The target is a CBM-cenC domain-containing protein from Bacilli.

Target sequence: MSIYIDNKKLLSLPDLAGGGVNLFRNTYDFATWQYTPGKGDFEPASNHNSDSNHEFIQTKKVAHLWGNNSTEAKLLYTQPLHLEKGTYTVSFLARDNGPDPKNSSFGLELYSSYTNTHGGNPHGMTKSKLSNVWSSYSITFALPEQLTLADISLGHWGPQELIPGGSIYLTNLKLEKGPVATPWSPNPLDVLDEIEALKRTCSNFVESKPIGY

Starting minibinder: MKEETIKAYLAGMVKKIDRTSDNTIDVHLPGGIVIPLEMSEEQADEFLELARKKYEKWKREQQ

In silico complex, binder last:
Amino acid sequence: MSIYIDNKKLLSLPDLAGGGVNLFRNTYDFATWQYTPGKGDFEPASNHNSDSNHEFIQTKKVAHLWGNNSTEAKLLYTQPLHLEKGTYTVSFLARDNGPDPKNSSFGLELYSSYTNTHGGNPHGMTKSKLSNVWSSYSITFALPEQLTLADISLGHWGPQELIPGGSIYLTNLKLEKGPVATPWSPNPLDVLDEIEALKRTCSNFVESKPIGY
Amino acid sequence: MKEETIKAYLAGMVKKIDRTSDNTIDVHLPGGIVIPLEMSEEQADEFLELARKKYEKWKREQQ
Repeated sequence: MSIYIDNKKLLSLPDLAGGGVNLFRNTYDFATWQYTPGKGDFEPASNHNSDSNHEFIQTKKVAHLWGNNSTEAKLLYTQPLHLEKGTYTVSFLARDNGPDPKNSSFGLELYSSYTNTHGGNPHGMTKSKLSNVWSSYSITFALPEQLTLADISLGHWGPQELIPGGSIYLTNLKLEKGPVATPWSPNPLDVLDEIEALKRTCSNFVESKPIGY
Repeated sequence: MKEETIKAYLAGMVKKIDRTSDNTIDVHLPGGIVIPLEMSEEQADEFLELARKKYEKWKREQQ
């Protein structure tokens, strides 16, 4: 099965990473994603239909993170991700449920078995005050060398940033090469997987002989 | 030759599928990405019907 952009056949995922391609898998429904145990859930997007700006949610599910005096509540991407040297942007749609901007903190942490075993610091680290209205955010960071990431986490940390009984909601997660966020889109391999699944349910794929006579 | 455009919800990631002939279907993704499919006319009929059913299920779940 082949993928085309602007009528040009693409031969591999590196050819797709030239801008606007989501490098995260499964961001539509968070299949294969995880969260800090006891500190999260993946909720239907329809739970948010009364939220301001909910119409910008483009995914089936929303990650929900909550803190009850917790030091961390994080969304976790646990599939290996091989990134070349360069500039990358993580973008997302997010809100919290607090009226006070001091009640939330948000940051991207990039972990890999390489950085964890070699004394590296998280890449792309930032802190943001979240709005209580669905809003777009992005984090641009540079990798000075090729990196294989074992884990990627996005969330809040630190006791000074706890939201007692509070929540952070996020979706529309996209990791893309380049310094500028583009609108959310699924990783094309996720769509290929769904096409293959749909084809398996079709009964009219070639039959070579009668059955049941 | 059948040509039609339908709204479709293939895992919710696709809003449009164009049937471009009896045997060809283009699946359109955001960002100008197109996945061309080639199959028998009967397979294309069934594929599109299943895609419509997924879209109708998705529409019900949005309520």

All structures here are computed, and every statement about binding rests on prediction rather than experiment.

The first variant carries L50P. Leu50, in the binder's helix, rests against the target's Leu198, Thr201 and Cys202. Versus the starting design, the L50P variant is predicted to be the weaker binder. No reliable bound arrangement emerges for it. Proline lacks the backbone NH that a helix needs, so it likely distorts a stretch that faces the target. The starting design remains the working design.

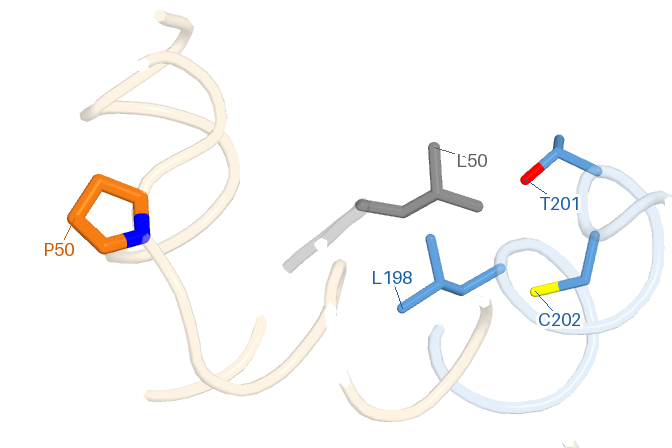
L50P overlaid on the earlier complex near the target's Leu198, Thr201 and Cys202, with the old side chain gray, the new one orange and target residues blue. The close-ups each come from a single predicted structure, whose polar contacts are dashed; the discussion ignores those that don't recur across predictions.

A51E changes the next helix position, where the binder's Ala51 only grazes the target's Leu198. The variant is predicted to be about as able to bind as the working design. Glu51 makes the same marginal contact. The binder settles differently, gaining contacts with the target's Glu194 and Leu198 while losing some with Ser185, Pro186 and Leu192, and these may cancel out. The mutation is not kept.

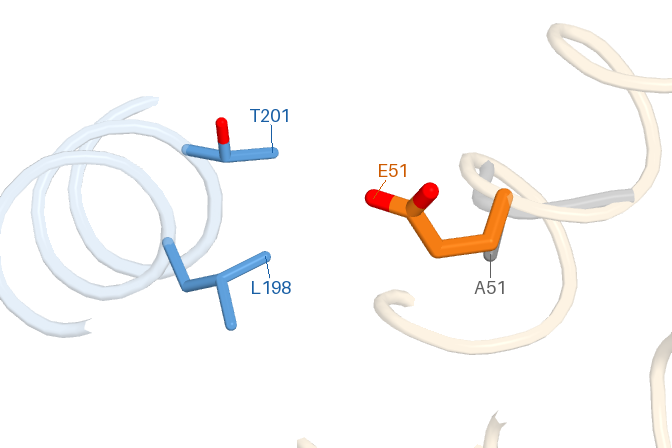
A51E beside the target's Leu198 and Thr201, with the old binder overlaid on the new complex.

The next variant pairs Q43D with Q62E, both in the binder's helix. Gln43 lies against the target's Asn204 and Phe205 and hydrogen-bonds to the Asn204 backbone, while Gln62 has no lasting contact. The pair yields a binder expected to grip the target less firmly than the working design. It cannot be placed on the target with confidence. Q43D is the likelier cause, since aspartate is shorter and has no side-chain hydrogen-bond donor, but the two mutations are not tested apart. Neither is kept.

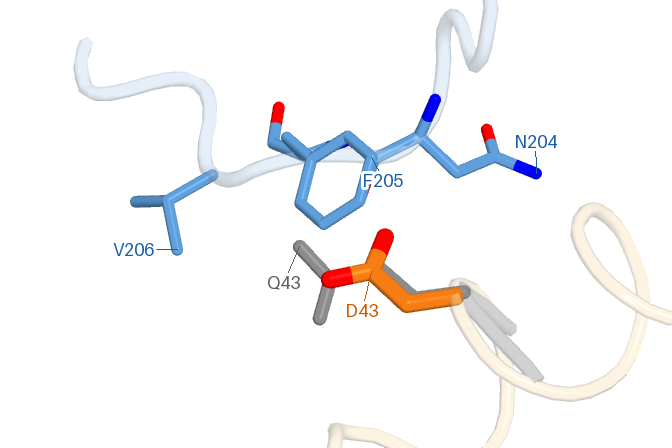
Q43D overlaid on the earlier complex near the target's Asn204, Phe205 and Val206.

A11Y alters a binder loop where Ala11 brushes the target's Tyr28 and Glu194. In the prediction, A11Y leaves binding essentially unchanged. Tyr11 leans on the target's Tyr28 and forms a backbone hydrogen bond to it. The site evidently has room for a ring, but the contacts do not explain why it brings no gain. The working design keeps Ala11.

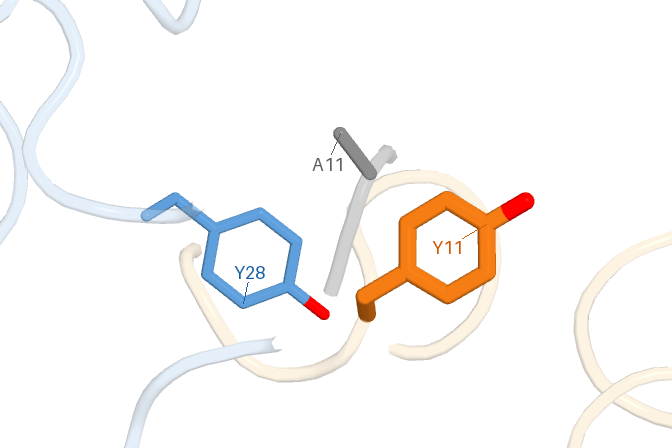
A11Y beside the target's Tyr28, with the old binder overlaid on the new complex.

A51I and K54F come together in the binder's helix. Both original residues face the target's Leu198, Ala51 only just reaching it and Lys54 lying against it. For the complex, this is a predicted affinity-reducing change. The variant has no dependable modelled position on the target. Two bulky hydrophobic side chains may crowd the space around Leu198, though the loss cannot be assigned to either one. Both are dropped.

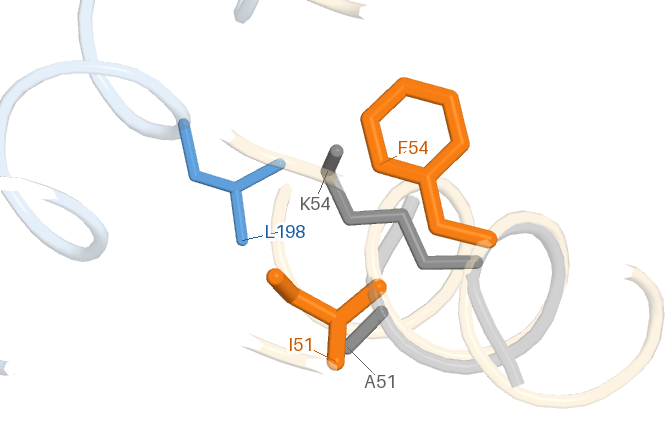
A51I and K54F overlaid on the earlier complex near the target's Leu198.

F47E replaces the binder's Phe47, a helix residue whose ring sits against the target's Leu198 and Lys199. Taken on its own, F47E appears to disfavor binding in the prediction. No convincing complex results. Glutamate could in principle pair with Lys199, but the ring probably matters for covering nonpolar surface, including the lysine's hydrocarbon stem, where a charge is a poor substitute. Phe47 stays.

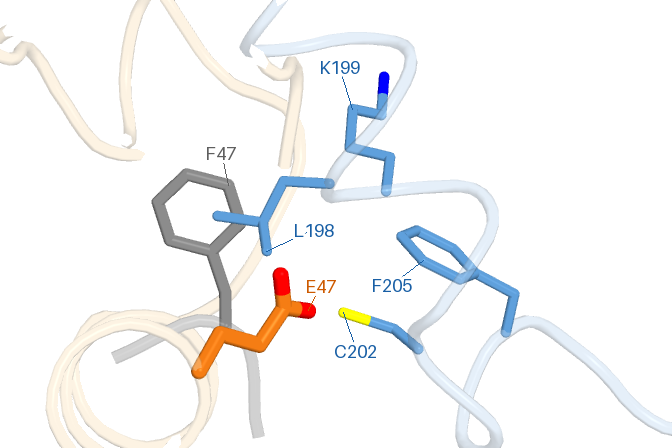
F47E overlaid on the earlier complex near the target's Leu198, Lys199, Cys202 and Phe205.

G31Q adds a side chain at the binder's Gly31, a loop residue with no consistent target contact. Versus the working design, the G31Q variant is predicted to be the stronger binder. Gln31 reaches the target's Gly20 and hydrogen-bonds to Ser185. The binder repositions, and its Pro30 leaves the target's Pro186. A long polar side chain likely suits this spot because it can span the gap to the target's loops and meet a hydroxyl there. This variant becomes the working design.

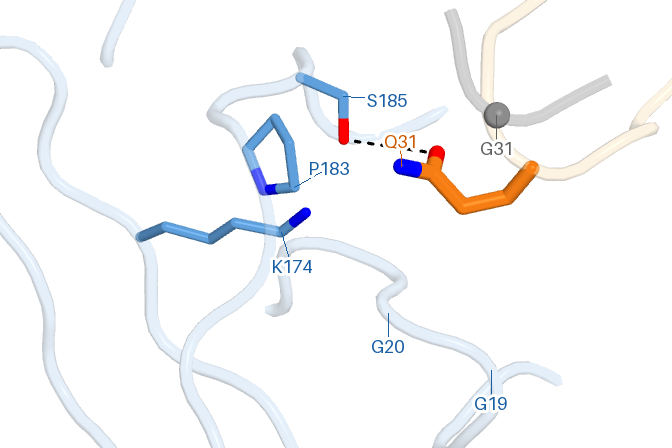
G31Q among the target's Gly19, Gly20, Lys174, Pro183 and Ser185.

Q43E changes the binder's Gln43, which in the working design lies against the target's Asn204 and Phe205. The variant is predicted to be less able to bind the target. Its placement on the target is uncertain. Glutamate is nearly the same shape as glutamine, so the likely trouble is the negative charge or the loss of the amide's ability to donate a hydrogen bond. That reading also fits the earlier variant containing Q43D. Gln43 is retained.

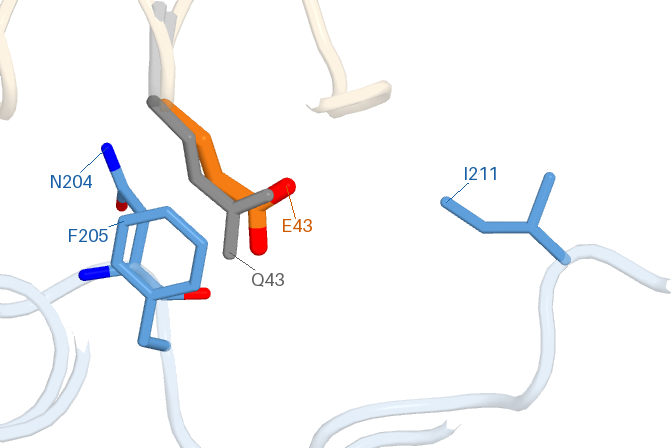
Q43E near the target's Asn204, Phe205 and Ile211.

L50A changes the binder's Leu50, which at this point touches the target's Cys202. It yields a binder expected to grip the target far more firmly than the working design. The binder reseats, with Ala50 against the target's Leu198. Its Phe47 now also reaches the target's Phe205, while its Glu46 loses a contact with Ser203. A smaller side chain probably lets the binder and target helices fit together better, and alanine, unlike the proline tried here, supports a helix. L50A joins G31Q in the working design.

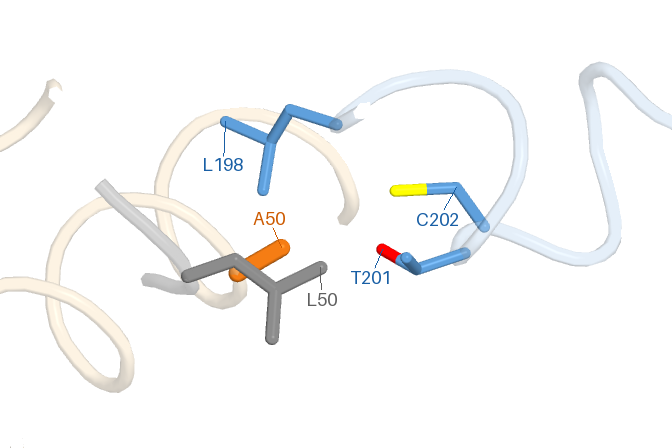
L50A near the target's Leu198, Thr201 and Cys202.

F47V replaces the binder's Phe47, whose ring now meets the target's Ile195, Leu198, Lys199 and Phe205. F47V is predicted to weaken binding greatly. No trustworthy bound structure is found. Valine is hydrophobic, but it is probably too short to span this patch, and its branched shape is less suited to a helix. Nonpolar character alone seems insufficient here, and the working design is unchanged.

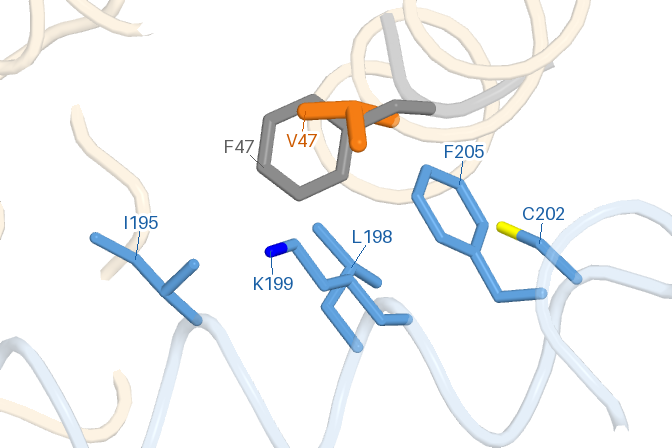
F47V overlaid on the earlier complex near the target's Ile195, Leu198, Lys199, Cys202 and Phe205.

The next variant combines L37S and M39S. Leu37, on the binder's fourth strand, contacts the target's Ile195, and Met39, in the following loop, contacts Phe205. For the complex, the pair is predicted to be a strongly affinity-reducing change. The modelling settles on no clear binding arrangement. Small polar serines would leave these hydrophobic target residues less well covered and might also loosen the binder's own core. The share of each mutation is unknown, and neither is kept.

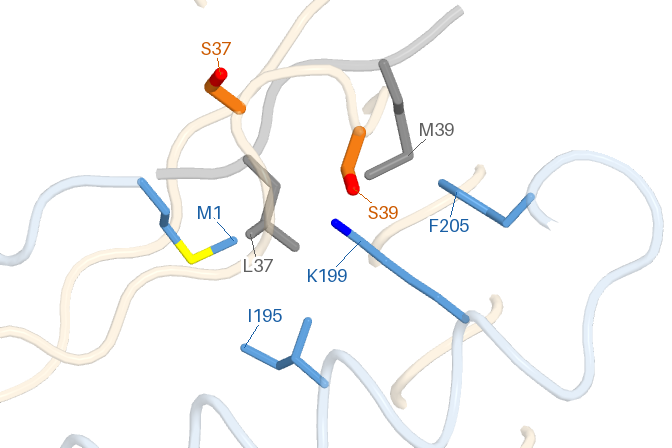
L37S and M39S overlaid on the earlier complex near the target's Met1, Ile195, Lys199 and Phe205.

I33E comes with Q43L. Ile33, on the binder's fourth strand, rests on the target's Pro188, while the binder's Gln43 touches Asn204 and Phe205 and hydrogen-bonds to the Asn204 backbone. Taken together, the mutations appear to disfavor binding heavily in the prediction. Glu33 only skims the target's Val21, and Leu43 meets Cys202 and Phe205 without the hydrogen bond. The binder moves, and its Gln31 gains a hydrogen bond to the target's Trp184 backbone. However, its Leu29 leaves Pro188, and its Met39 and Phe47 both leave Phe205. Either a charge at a nonpolar site or the missing amide could be responsible. Both mutations are discarded.

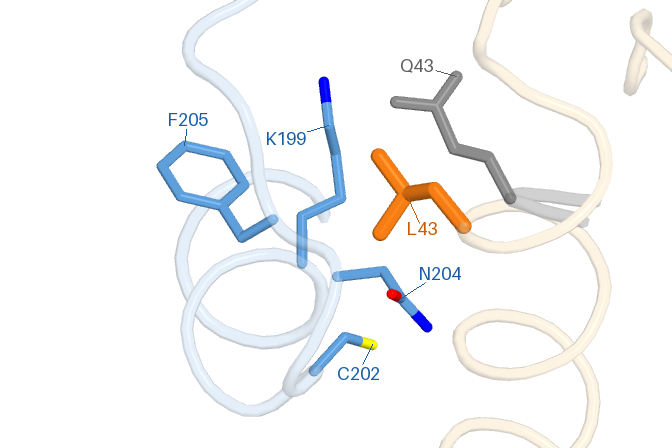
Q43L near the target's Lys199, Cys202, Asn204 and Phe205.

V34L alters the binder's fourth strand, where Val34 makes only glancing contact with the target's Ser2 and Ile3. Versus the working design, the V34L variant is predicted to be a roughly equal binder. Leu34 forms a backbone-to-backbone hydrogen bond with the target's Tyr4, while the binder's Met13 loses touch with Asp190 and Glu194. A main-chain bond does not require leucine, which may be why the swap matters little. Val34 stays.

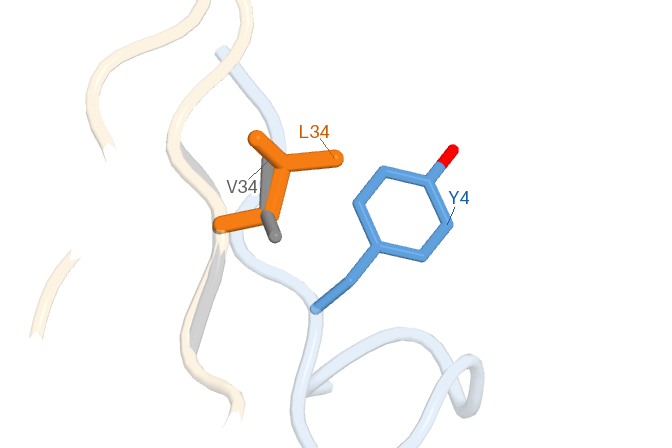
V34L beside the target's Tyr4.

K15Y and P36K arrive together. Lys15, on the binder's second strand, has no regular target contact, and Pro36, on the fourth, lies against the target's Tyr4. The variant is predicted to be better able to bind the target. Tyr15 contacts the target's Val191, while Lys36 keeps the Tyr4 contact and adds a backbone-to-backbone hydrogen bond with Ser2. Nearby, the binder's Tyr9 gains a hydrogen bond to the target's Tyr28 as its Ala11 loses one. The binder's Leu10 and Ala11 pick up the target's Val191 and Pro186, respectively, and its Met13 leaves Tyr28 and Asp190. Replacing proline frees a backbone NH for strand pairing, and tyrosine adds nonpolar cover, so either mutation may contribute. Both enter the working design.

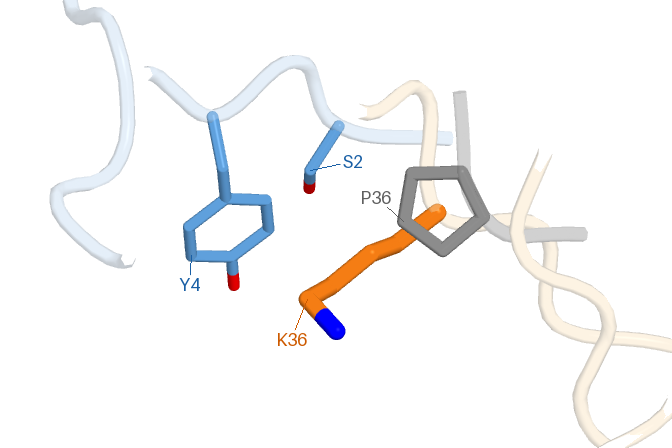
P36K beside the target's Ser2 and Tyr4.

F47Q changes the binder's Phe47, still set against the target's Ile195, Leu198, Lys199 and Phe205. It yields a binder expected to grip the target less firmly than the working design. Gln47 hydrogen-bonds to the target's Ile195 backbone and touches Lys199, but no longer meets Leu198 or Phe205. The binder also loses the contacts of its Ile35 with Ile195 and its Met39 with Phe205, along with the hydrogen bond from its Gln43 to Asn204. A new polar bond apparently cannot replace the ring's broad nonpolar face, in keeping with the glutamate and valine results. The mutation is not kept.

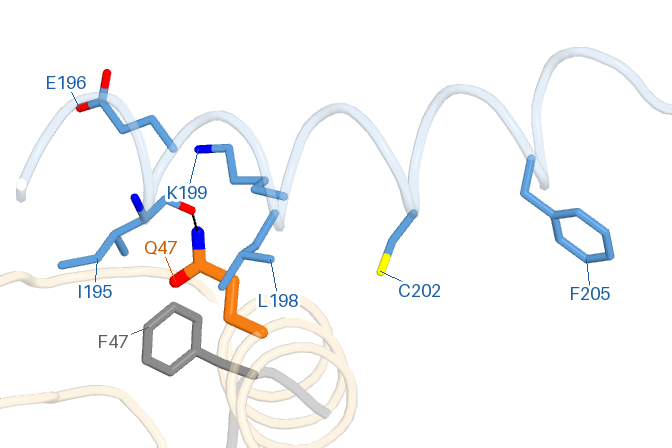
F47Q among the target's Ile195, Glu196, Leu198, Lys199, Cys202 and Phe205.

The best design overall carries K15Y, G31Q, P36K and L50A. It has a confidently modelled interface and is predicted to bind far better than the starting design.

Final sequence: MKEETIKAYLAGMVYKIDRTSDNTIDVHLPQGIVIKLEMSEEQADEFLEAARKKYEKWKREQQ

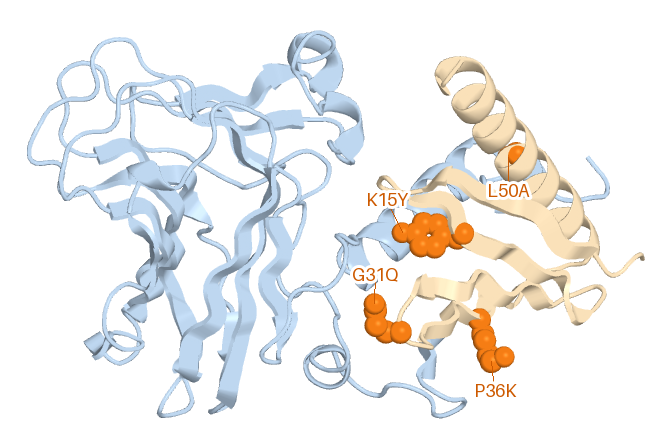
The whole final complex, with the target pale blue, the binder pale orange and the side chains that differ from the start as orange spheres.

The predictions favor a binder that covers the nonpolar surface formed by the target's Val191, Ile195, Leu198 and Phe205. The clearest preference is for a large hydrophobic ring at binder position 47, with a small, helix-friendly alanine at 50. The binder's Leu10, Tyr15, Val27, Leu29, Ile35, Leu37 and Met39 extend this cover, although none is tested alone.

At the edges, the predictions favor neutral amides, with the binder's Gln43 by the target's Asn204 and its Gln31 reaching toward Gly19 and Gly20. In the final model, the binder's Glu46 also hydrogen-bonds to the target's Ser203 and Asn204, and its Lys54 forms a salt bridge with Glu194. The backbones of binder residues 32, 34 and 36 pair with the target's Asp6, Tyr4 and Ser2, which argues for a residue other than proline at 36.

The predictions count against proline at binder position 50, a negative charge at 43, and small or polar replacements at 47. On the less certain evidence of paired mutations, they also discourage bulky hydrophobic residues at 51 and 54 together, serines at 37 and 39 together, and glutamate at 33 combined with leucine at 43.